# Redesigning a minibinder against TonB

Target sequence: MDTPARRIAGALRDSDYPRAARSARLEGTVVIGFRVRTDGRVDRCNVVKSSGHAIFDDLTCRLFVERYRFQPATDEAGKPVETYLQTDFTWSTRRMR

Starting binder sequence: MSEAELAYVNRRAFELYREASRDPAGAEAFLRRLAEELRRRGFEAEVRRKESPEGPSYSLLVRRPGRPGLLFMFYRQADGRYAMDFRPYLPR

Modelled complex:
């Protein structure tokens, strides 16, 4: 049965907010695309739509590659397959959600 | 497909995904419009519907005839929104 990749670990936290960006009160939403491998790890992260700040764009991809783990997607036969996802992430000085 | 064609198809599919996330009831109509657009540009484009416990899900296969393509999957989630991924499609 075809199934999506499902995130099983990984998060971005308030402590990840770069000090310079927090001091300057920079905020933004980045859209990233990335590959989920059949082993559940993330690679090939790229910025699809910039947050307006390279510091957020680069950091979001780096942390996704470092921290995120997925249960891999499956094809119709239930075999694990690689897939490509997009997601957004908002860097905000109040809360990151 | 060429690199430029892949970029175009991916951009259009993600734009459509955003529309379908805002209006899940119109998701099939959005997908069929995209498939028609791609066919006008010379792609083979096929939409299939599957039922799931959360509601209808869809796939969109896009390729040039006789060449590897892309398979987009639109999964209905428990909250009623769609998630999308894509994967290479290799002929057998």
């Amino acid at each position: 049965m075809d199934t999506p990749a499902r995130r099983i670990a990984g998060a971005l936290r308030d402590s990840d907010y770069p000090r310079a960006a927090r001091s300057a009160r920079l905020e933004g939403t980045v859209v990233i695309g990335f590959r989920v491998r059949t082993d559940g790890r993330v690679d090939r992260c790229n910025v699809v739509k910039s947050s307006g700040h390279a510091i957020f764009d680069d950091l979001t991809c780096r942390l996704f590659v470092e921290r995120y783990r997925f249960q891999p997607a499956t094809d119709e036969a239930g075999k694990p397959v690689e897939t490509y996802l997009q997601t957004d992430f908002t860097w905000s000085t109040r809360r990151m959600r | 497909m060429s690199e430029a064609e892949l970029a175009y198809v991916n951009r259009r599919a993600f734009e459509l995904y955003r529309e379908a996330s805002r209006d899940p009831a119109g998701a099939e109509a959005f997908l069929r419009r995209l498939a028609e657009e791609l066919r006008r540009r010379g792609f083979e484009a096929e939409v299939r519907r599957k039922e799931s416990p959360e509601g209808p899900s869809y796939s969109l296969l896009v390729r040039r005839p006789g060449r590897p393509g892309l398979l987009f999957m639109f999964y209905r989630q428990a909250d009623g929104r769609y998630a999308m991924d894509f994967r290479p499609y290799l002929p057998r």

The target was the energy transducer TonB from Tsuneonella, possibly a single domain of it, and the binder was a 92-residue miniprotein. The site combined the target's N-terminal loop, M1 to A5, with a strand running from T83 to Q86 and nearby loop residues. The binder's fourth strand lay along that target strand, while its third strand faced the N-terminal loop.

All structures and outcomes here came from comparing computer predictions, and none was measured. Each variant was made from the best design so far, the baseline, and compared with it.

## M to N at position 73

Changing M to N at position 73, in the binder's third strand, was predicted to weaken binding. The methionine had packed against target D2. Asparagine is shorter and more polar, and may have lost that packing, but the variant had no reliable pose to inspect.

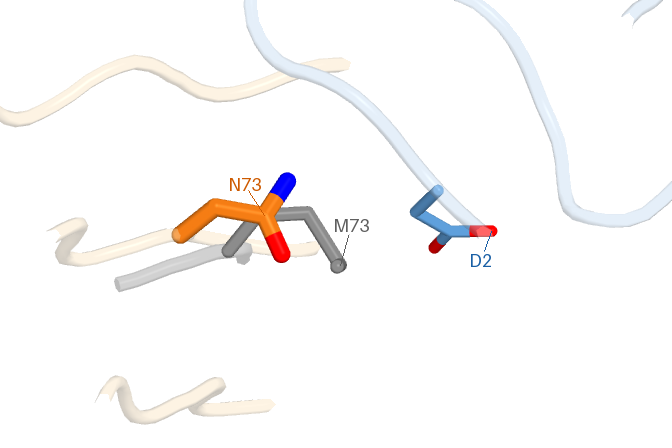
M to N at position 73 near target D2, with the old side chain gray, the new one orange and target residues blue. Here and below, any dashes link polar atoms that lie close in one sampled model; some don't hold up in repeat predictions, and the text doesn't count them.

## F to L at position 14, Y to I at position 75

With F to L at position 14 and Y to I at position 75, the design ranked far lower. F14, in the binder's first helix, had rested on target Q86. Binder Y75 had covered target T3 and P4 and hydrogen-bonded to the T3 backbone. Both rings were now gone and no trustworthy pose emerged, so the blame could not be divided.

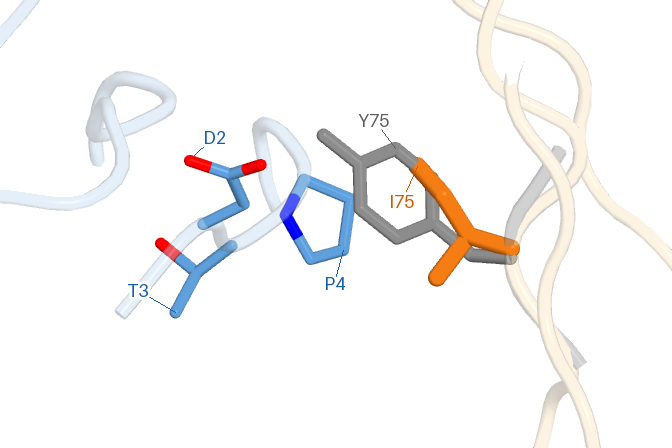
Y to I at position 75, laid onto the baseline pose beside target D2, T3 and P4.

## F to N at position 14, R to L at position 87

Pairing F to N at position 14 with R to L at position 87 was computed to be strongly unfavorable. R87, in the binder's fourth strand, had packed on target V81 and T83 and hydrogen-bonded to the T74 backbone. Leucine's side chain cannot make that bond, and asparagine offers target Q86 less surface than a ring. The binder's placement became uncertain.

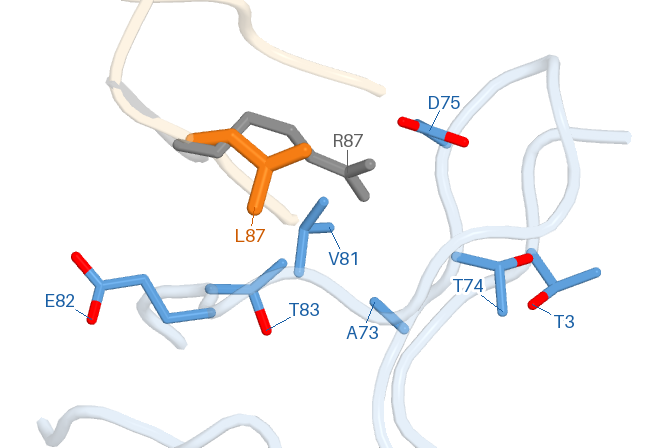
R to L at position 87, laid onto the baseline pose near target T74, V81 and T83.

## M to A at position 73

Trimming M to A at position 73 was predicted to destabilize the complex greatly. No dependable pose remained, and a lone methyl group was probably too short to replace methionine against target D2.

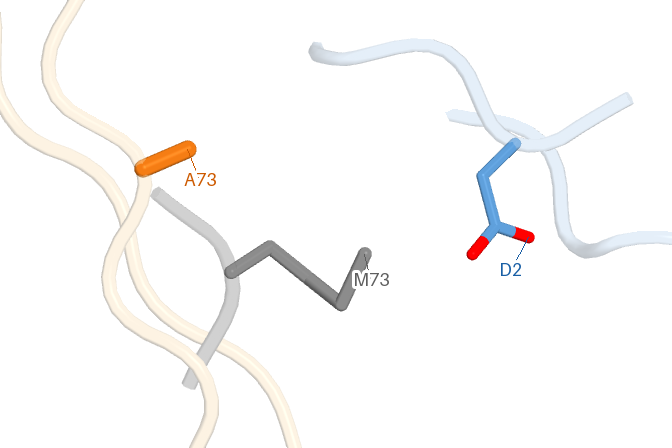
M to A at position 73, beside target D2.

## D to E at position 85

A change of D to E at position 85, in the fourth strand, left the ranking about level. Aspartate had packed on target T83 and L85. In a shifted pose, the longer glutamate kept those contacts, reached P4, and hydrogen-bonded to T83 and the A5 backbone. Binder Y75 lost its packing on target T3, however, and binder R18 came near the like-charged target K49. The gains and costs may have cancelled.

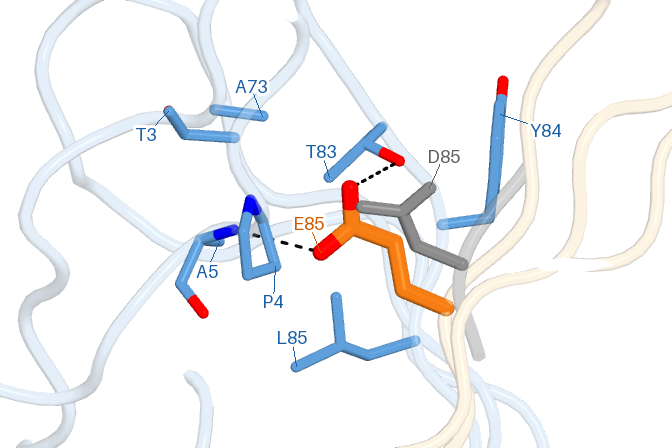
D to E at position 85, among target P4, A5, T83 and L85.

## D to K at position 85

The variant with D to K at position 85 was predicted to bind much worse. A positive charge may have been hard to accommodate where aspartate had met target T83 and L85, although there was no credible pose to confirm this.

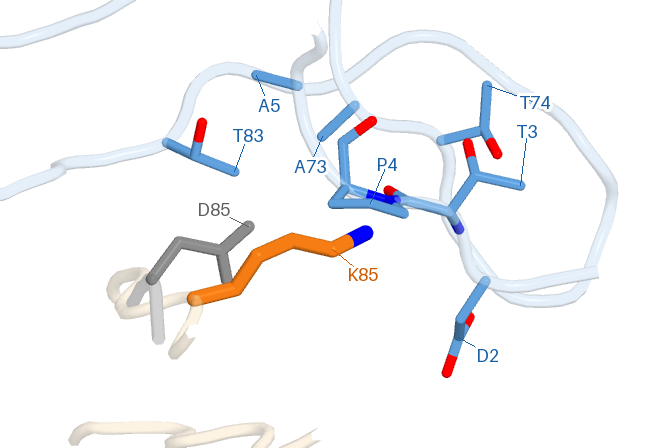
D to K at position 85, laid onto the baseline pose near target P4, A5 and T83.

## F to A at position 14

Changing F to A at position 14 lowered the ranking and left the docking uncertain. This variant removed the helix's ring on its own, suggesting that its packing against target Q86 helped hold the binder in place.

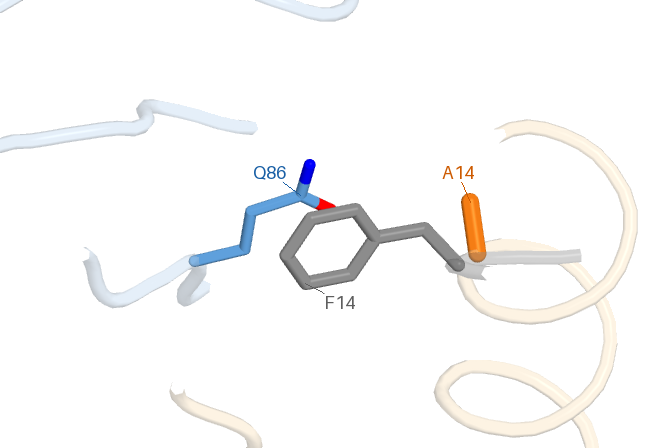
F to A at position 14, opposite target Q86.

## M to R at position 73, F to E at position 86

Together, M to R at position 73 and F to E at position 86 were computed to be highly unfavorable. Binder F86 had paired its backbone with target Y84 and packed against it. Glutamate put a charge in place of that ring, and it favors strands less. Arginine might seem a natural partner for target D2, but no convincing pose formed, and neither change could be judged separately.

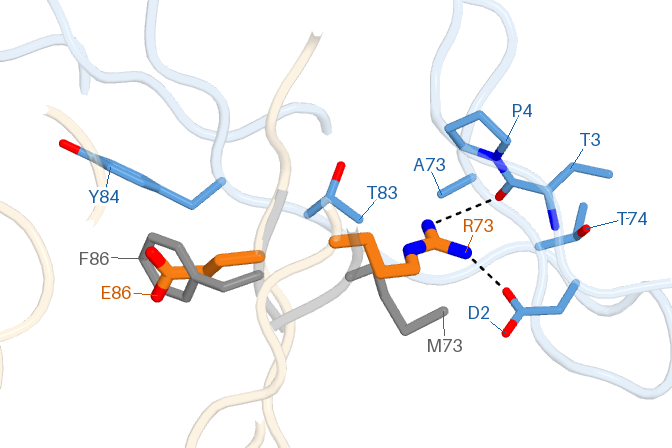
M to R at position 73 and F to E at position 86, with target D2, T83 and Y84.

## Y to F at position 75, F to Y at position 86

The combination of Y to F at position 75 and F to Y at position 86 was predicted to bind better, and it became the baseline. Binder F75 gave up the hydrogen bond to target T3 but packed across D2, T3 and P4. Binder Y86 kept both the backbone pairing and the packing with target Y84. Wider coverage of the loop may have helped, though the two changes were not separated.

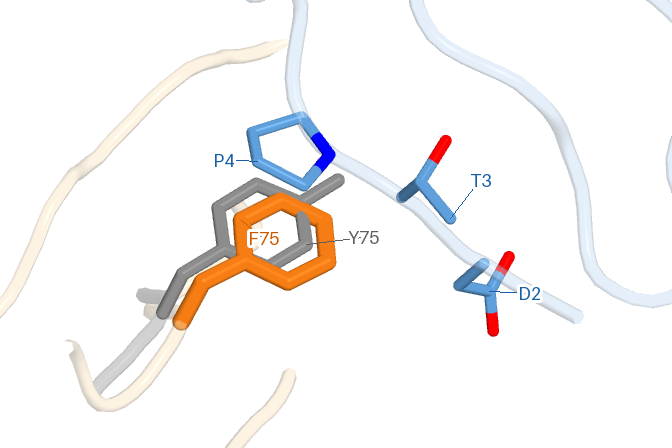
Y to F at position 75, against target D2, T3 and P4.

## D to M at position 85

On this baseline, D to M at position 85 ranked lower. Methionine added target P4, A5 and A73 to the contacts with T83 and L85, but the pose moved. Binder K50 lost its salt bridges to target D2 and E76, and binder F75 slipped off target T3. Those losses perhaps outweighed the extra packing and a new salt bridge from binder E54 to target R6.

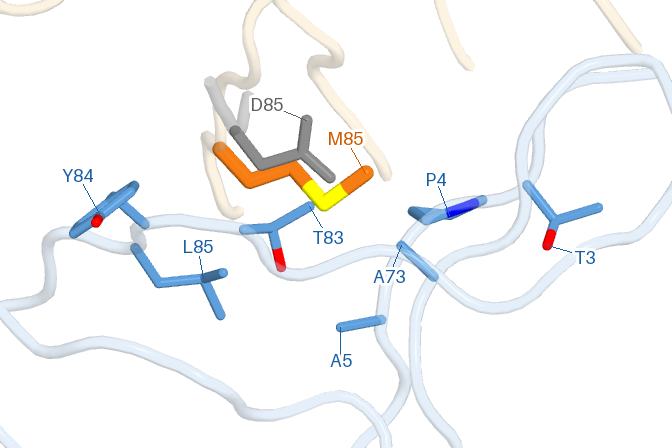
D to M at position 85, among target P4, A5, A73, T83 and L85.

## K to N at position 50

Replacing K with N at position 50, in the first strand, was predicted to destabilize the complex severely. Lysine had formed salt bridges with target D2 and E76. Short, neutral asparagine could form neither, which may explain why no reliable pose was found.

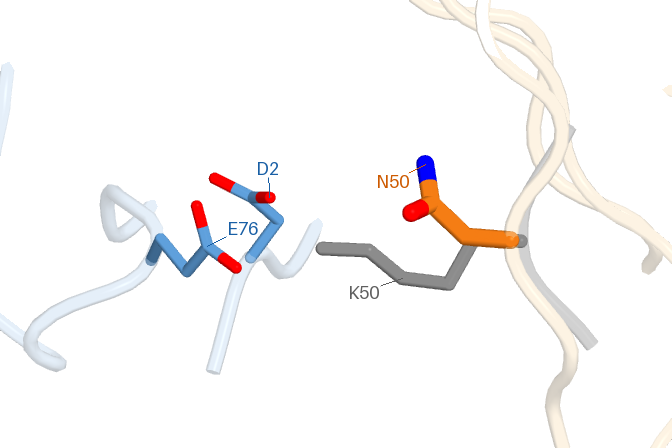
K to N at position 50, laid onto the baseline pose near target D2 and E76.

## A to I at position 20, M to N at position 73

With A to I at position 20 and M to N at position 73, the design was predicted to bind far better and became the new baseline. Binder N73 packed on target D2, as methionine had, and also hydrogen-bonded to it. Binder K50 traded its salt bridges for packing on target M1, which binder S57 also touched. Binder D85 now lay near the like-charged target D2.

Position 20, in the first helix, made no consistent target contact before or after. Yet N73 alone had ranked lower in the starting design, so any benefit from it apparently depended on I20, the earlier aromatic changes, or both.

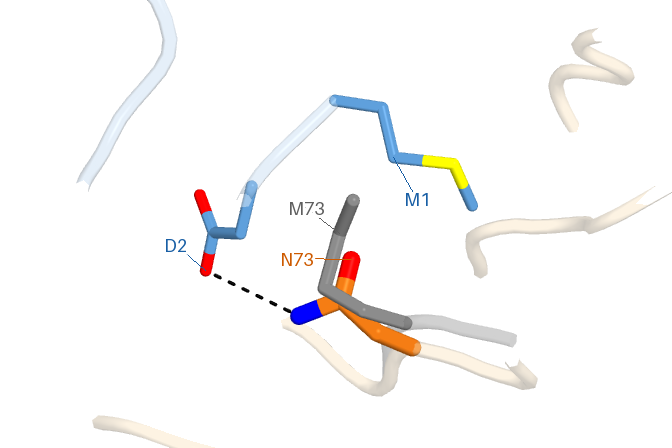
M to N at position 73, beside target M1 and D2.

## Y to Q at position 58, Y to V at position 86

A variant carrying Y to Q at position 58 and Y to V at position 86 ranked much lower. Y58, in the binder's second strand, had only grazed target M1, and glutamine made no lasting contact. Valine preserved the backbone pairing with target Y84 but not the packing. The pose shifted, and binder N73 lost its hydrogen bond to target D2. Strand pairing alone seemed insufficient.

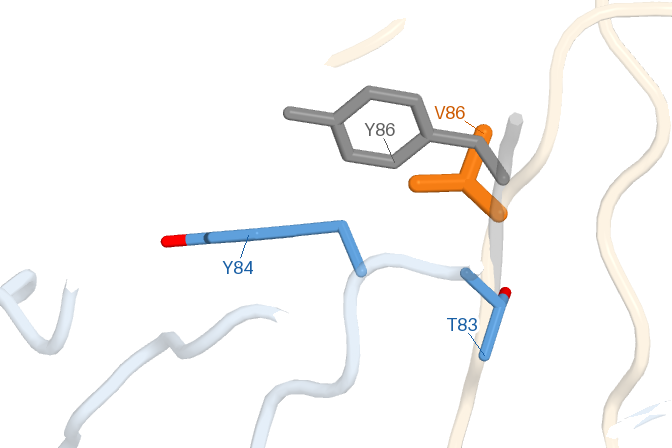
Y to V at position 86, alongside target T83 and Y84.

## R to N at position 87

By itself, R to N at position 87 was computed to be very unfavorable. In this baseline, arginine formed a salt bridge with target D2 while lying on V81 and T83. Asparagine has neither the charge nor the reach, a plausible reason that the binder could no longer be placed with confidence.

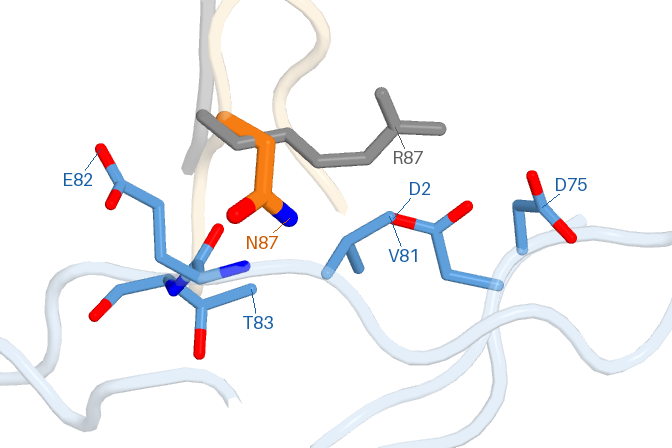
R to N at position 87, laid onto the baseline pose near target D2, V81 and T83.

## F to M at position 74, Y to L at position 86

Predicted binding was much worse with F to M at position 74 and Y to L at position 86. Binder F74 had merely brushed target M1, and methionine made no steady contact. Leucine kept the pairing and packing with target Y84, so local contacts explained little. The pose moved, however: binder K50 and S57 left target M1, and binder N73 lost its hydrogen bond to target D2.

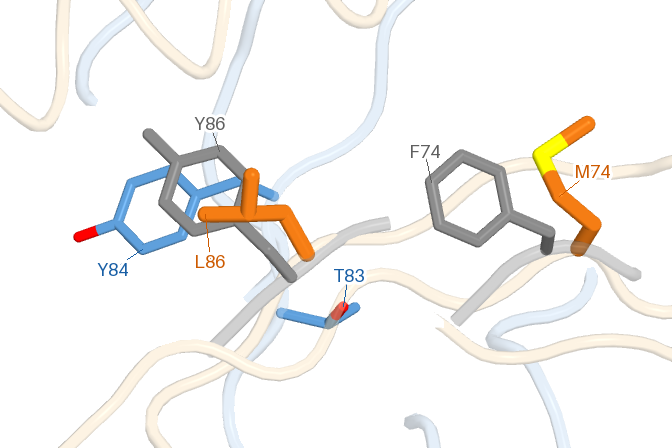
Y to L at position 86 and F to M at position 74, with target T83 and Y84.

## R to Q at position 48, F to L at position 75

Changing R to Q at position 48 and F to L at position 75 sent the design far down the ranking, with no dependable pose. R48, in the binder's first strand, had hardly reached target E76, whereas binder F75 had spanned target M1 through P4. Losing that broad ring was the likelier cause, though it was not isolated.

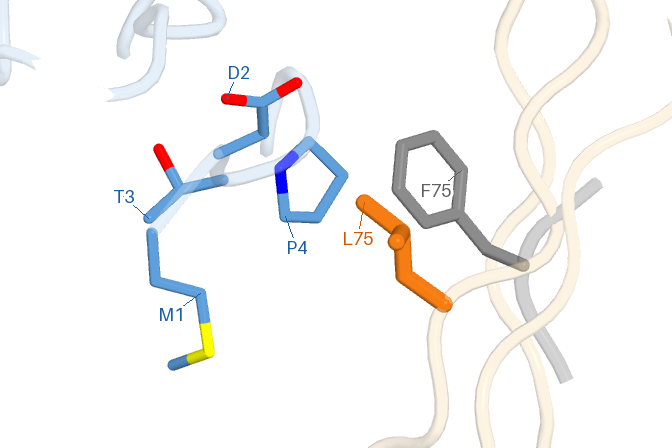
F to L at position 75, facing target M1 through P4.

## N to L at position 73, F to Y at position 75

The pair N to L at position 73 and F to Y at position 75 was predicted to be strongly destabilizing. Leucine could not supply asparagine's hydrogen bond to target D2, and tyrosine added a hydroxyl to the ring covering M1 through P4. The pose was too uncertain to show which mattered.

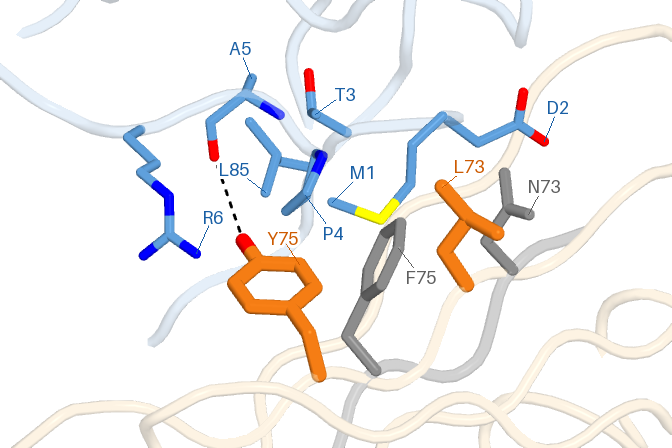
N to L at position 73 and F to Y at position 75, near target M1 through R6.

## F to V at position 14, L to M at position 71

With F to V at position 14 and L to M at position 71, the binder was predicted to bind far worse and had no clear pose. L71, in the binder's third strand, had made only glancing contact with target D2. Losing the ring against target Q86 would fit the other variants at position 14, but M71 may have contributed.

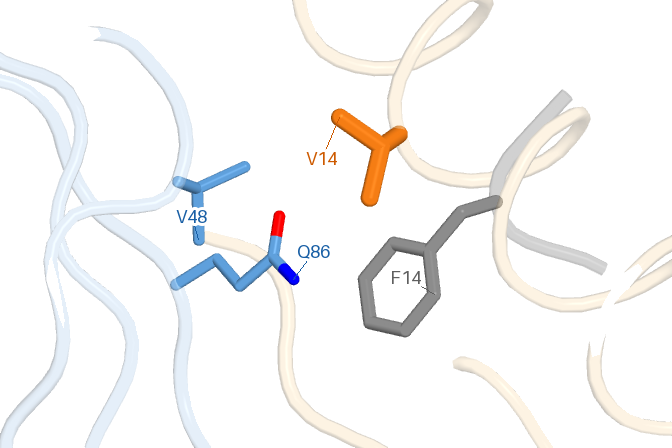
F to V at position 14, near target V48 and Q86.

## D to M at position 85

Applied to the baseline containing I20 and N73, D to M at position 85 was predicted to stabilize the complex, and it was kept. Aspartate had packed on target T83 and L85, close to the negative charge of D2. Methionine removed that like-charge pairing and packed on P4, A5 and L85. Binder N73 gained a hydrogen bond to the target D2 backbone, and binder Y86 a backbone hydrogen bond to target T83.

The same change had ranked lower before. This time there was probably a repulsion to relieve, and binder K50 had no salt bridges left to lose.

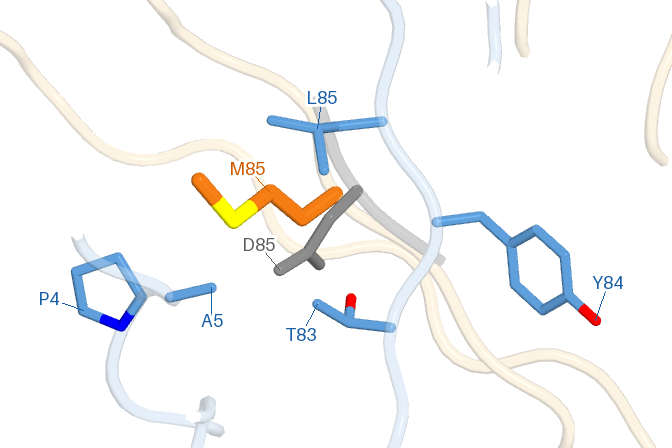
D to M at position 85, among target P4, A5 and L85.

## The final design

That variant was the best overall and ranked far above the start, with a confidently predicted interface. It carried A to I at position 20, M to N at 73, Y to F at 75, D to M at 85 and F to Y at 86.

Final binder sequence: MSEAELAYVNRRAFELYREISRDPAGAEAFLRRLAEELRRRGFEAEVRRKESPEGPSYSLLVRRPGRPGLLFNFFRQADGRYAMMYRPYLPR

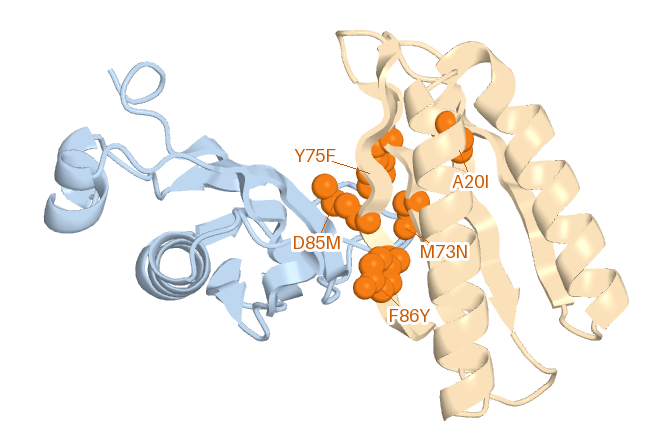
The whole final complex, with the target pale blue, the binder pale orange and side chains that differ from the start as orange spheres.

## What this target wants from a binder

The predictions favored a binder that paired with the target's strand while holding its N-terminal loop. Along the strand, they favored an aromatic residue at binder position 86 against target Y84, and phenylalanine at 14 against Q86. Over the loop, they favored phenylalanine at 75 across target M1 through P4, with binder K50, S57 and S59 also touching M1.

Around target D2, the preferred arrangement was a hydrogen-bonding asparagine at binder position 73, a long, positive arginine at 87, and a neutral methionine at 85 reaching target P4, A5 and L85. N73 and M85 were favored only once other changes were present, and the contacts left the role of I20 unexplained.

The predictions argued against lysine at binder position 85, alanine at 73, and asparagine at 50 or 87. Every variant that gave up the ring at 14, 75 or 86 also ranked lower, though most carried a second change.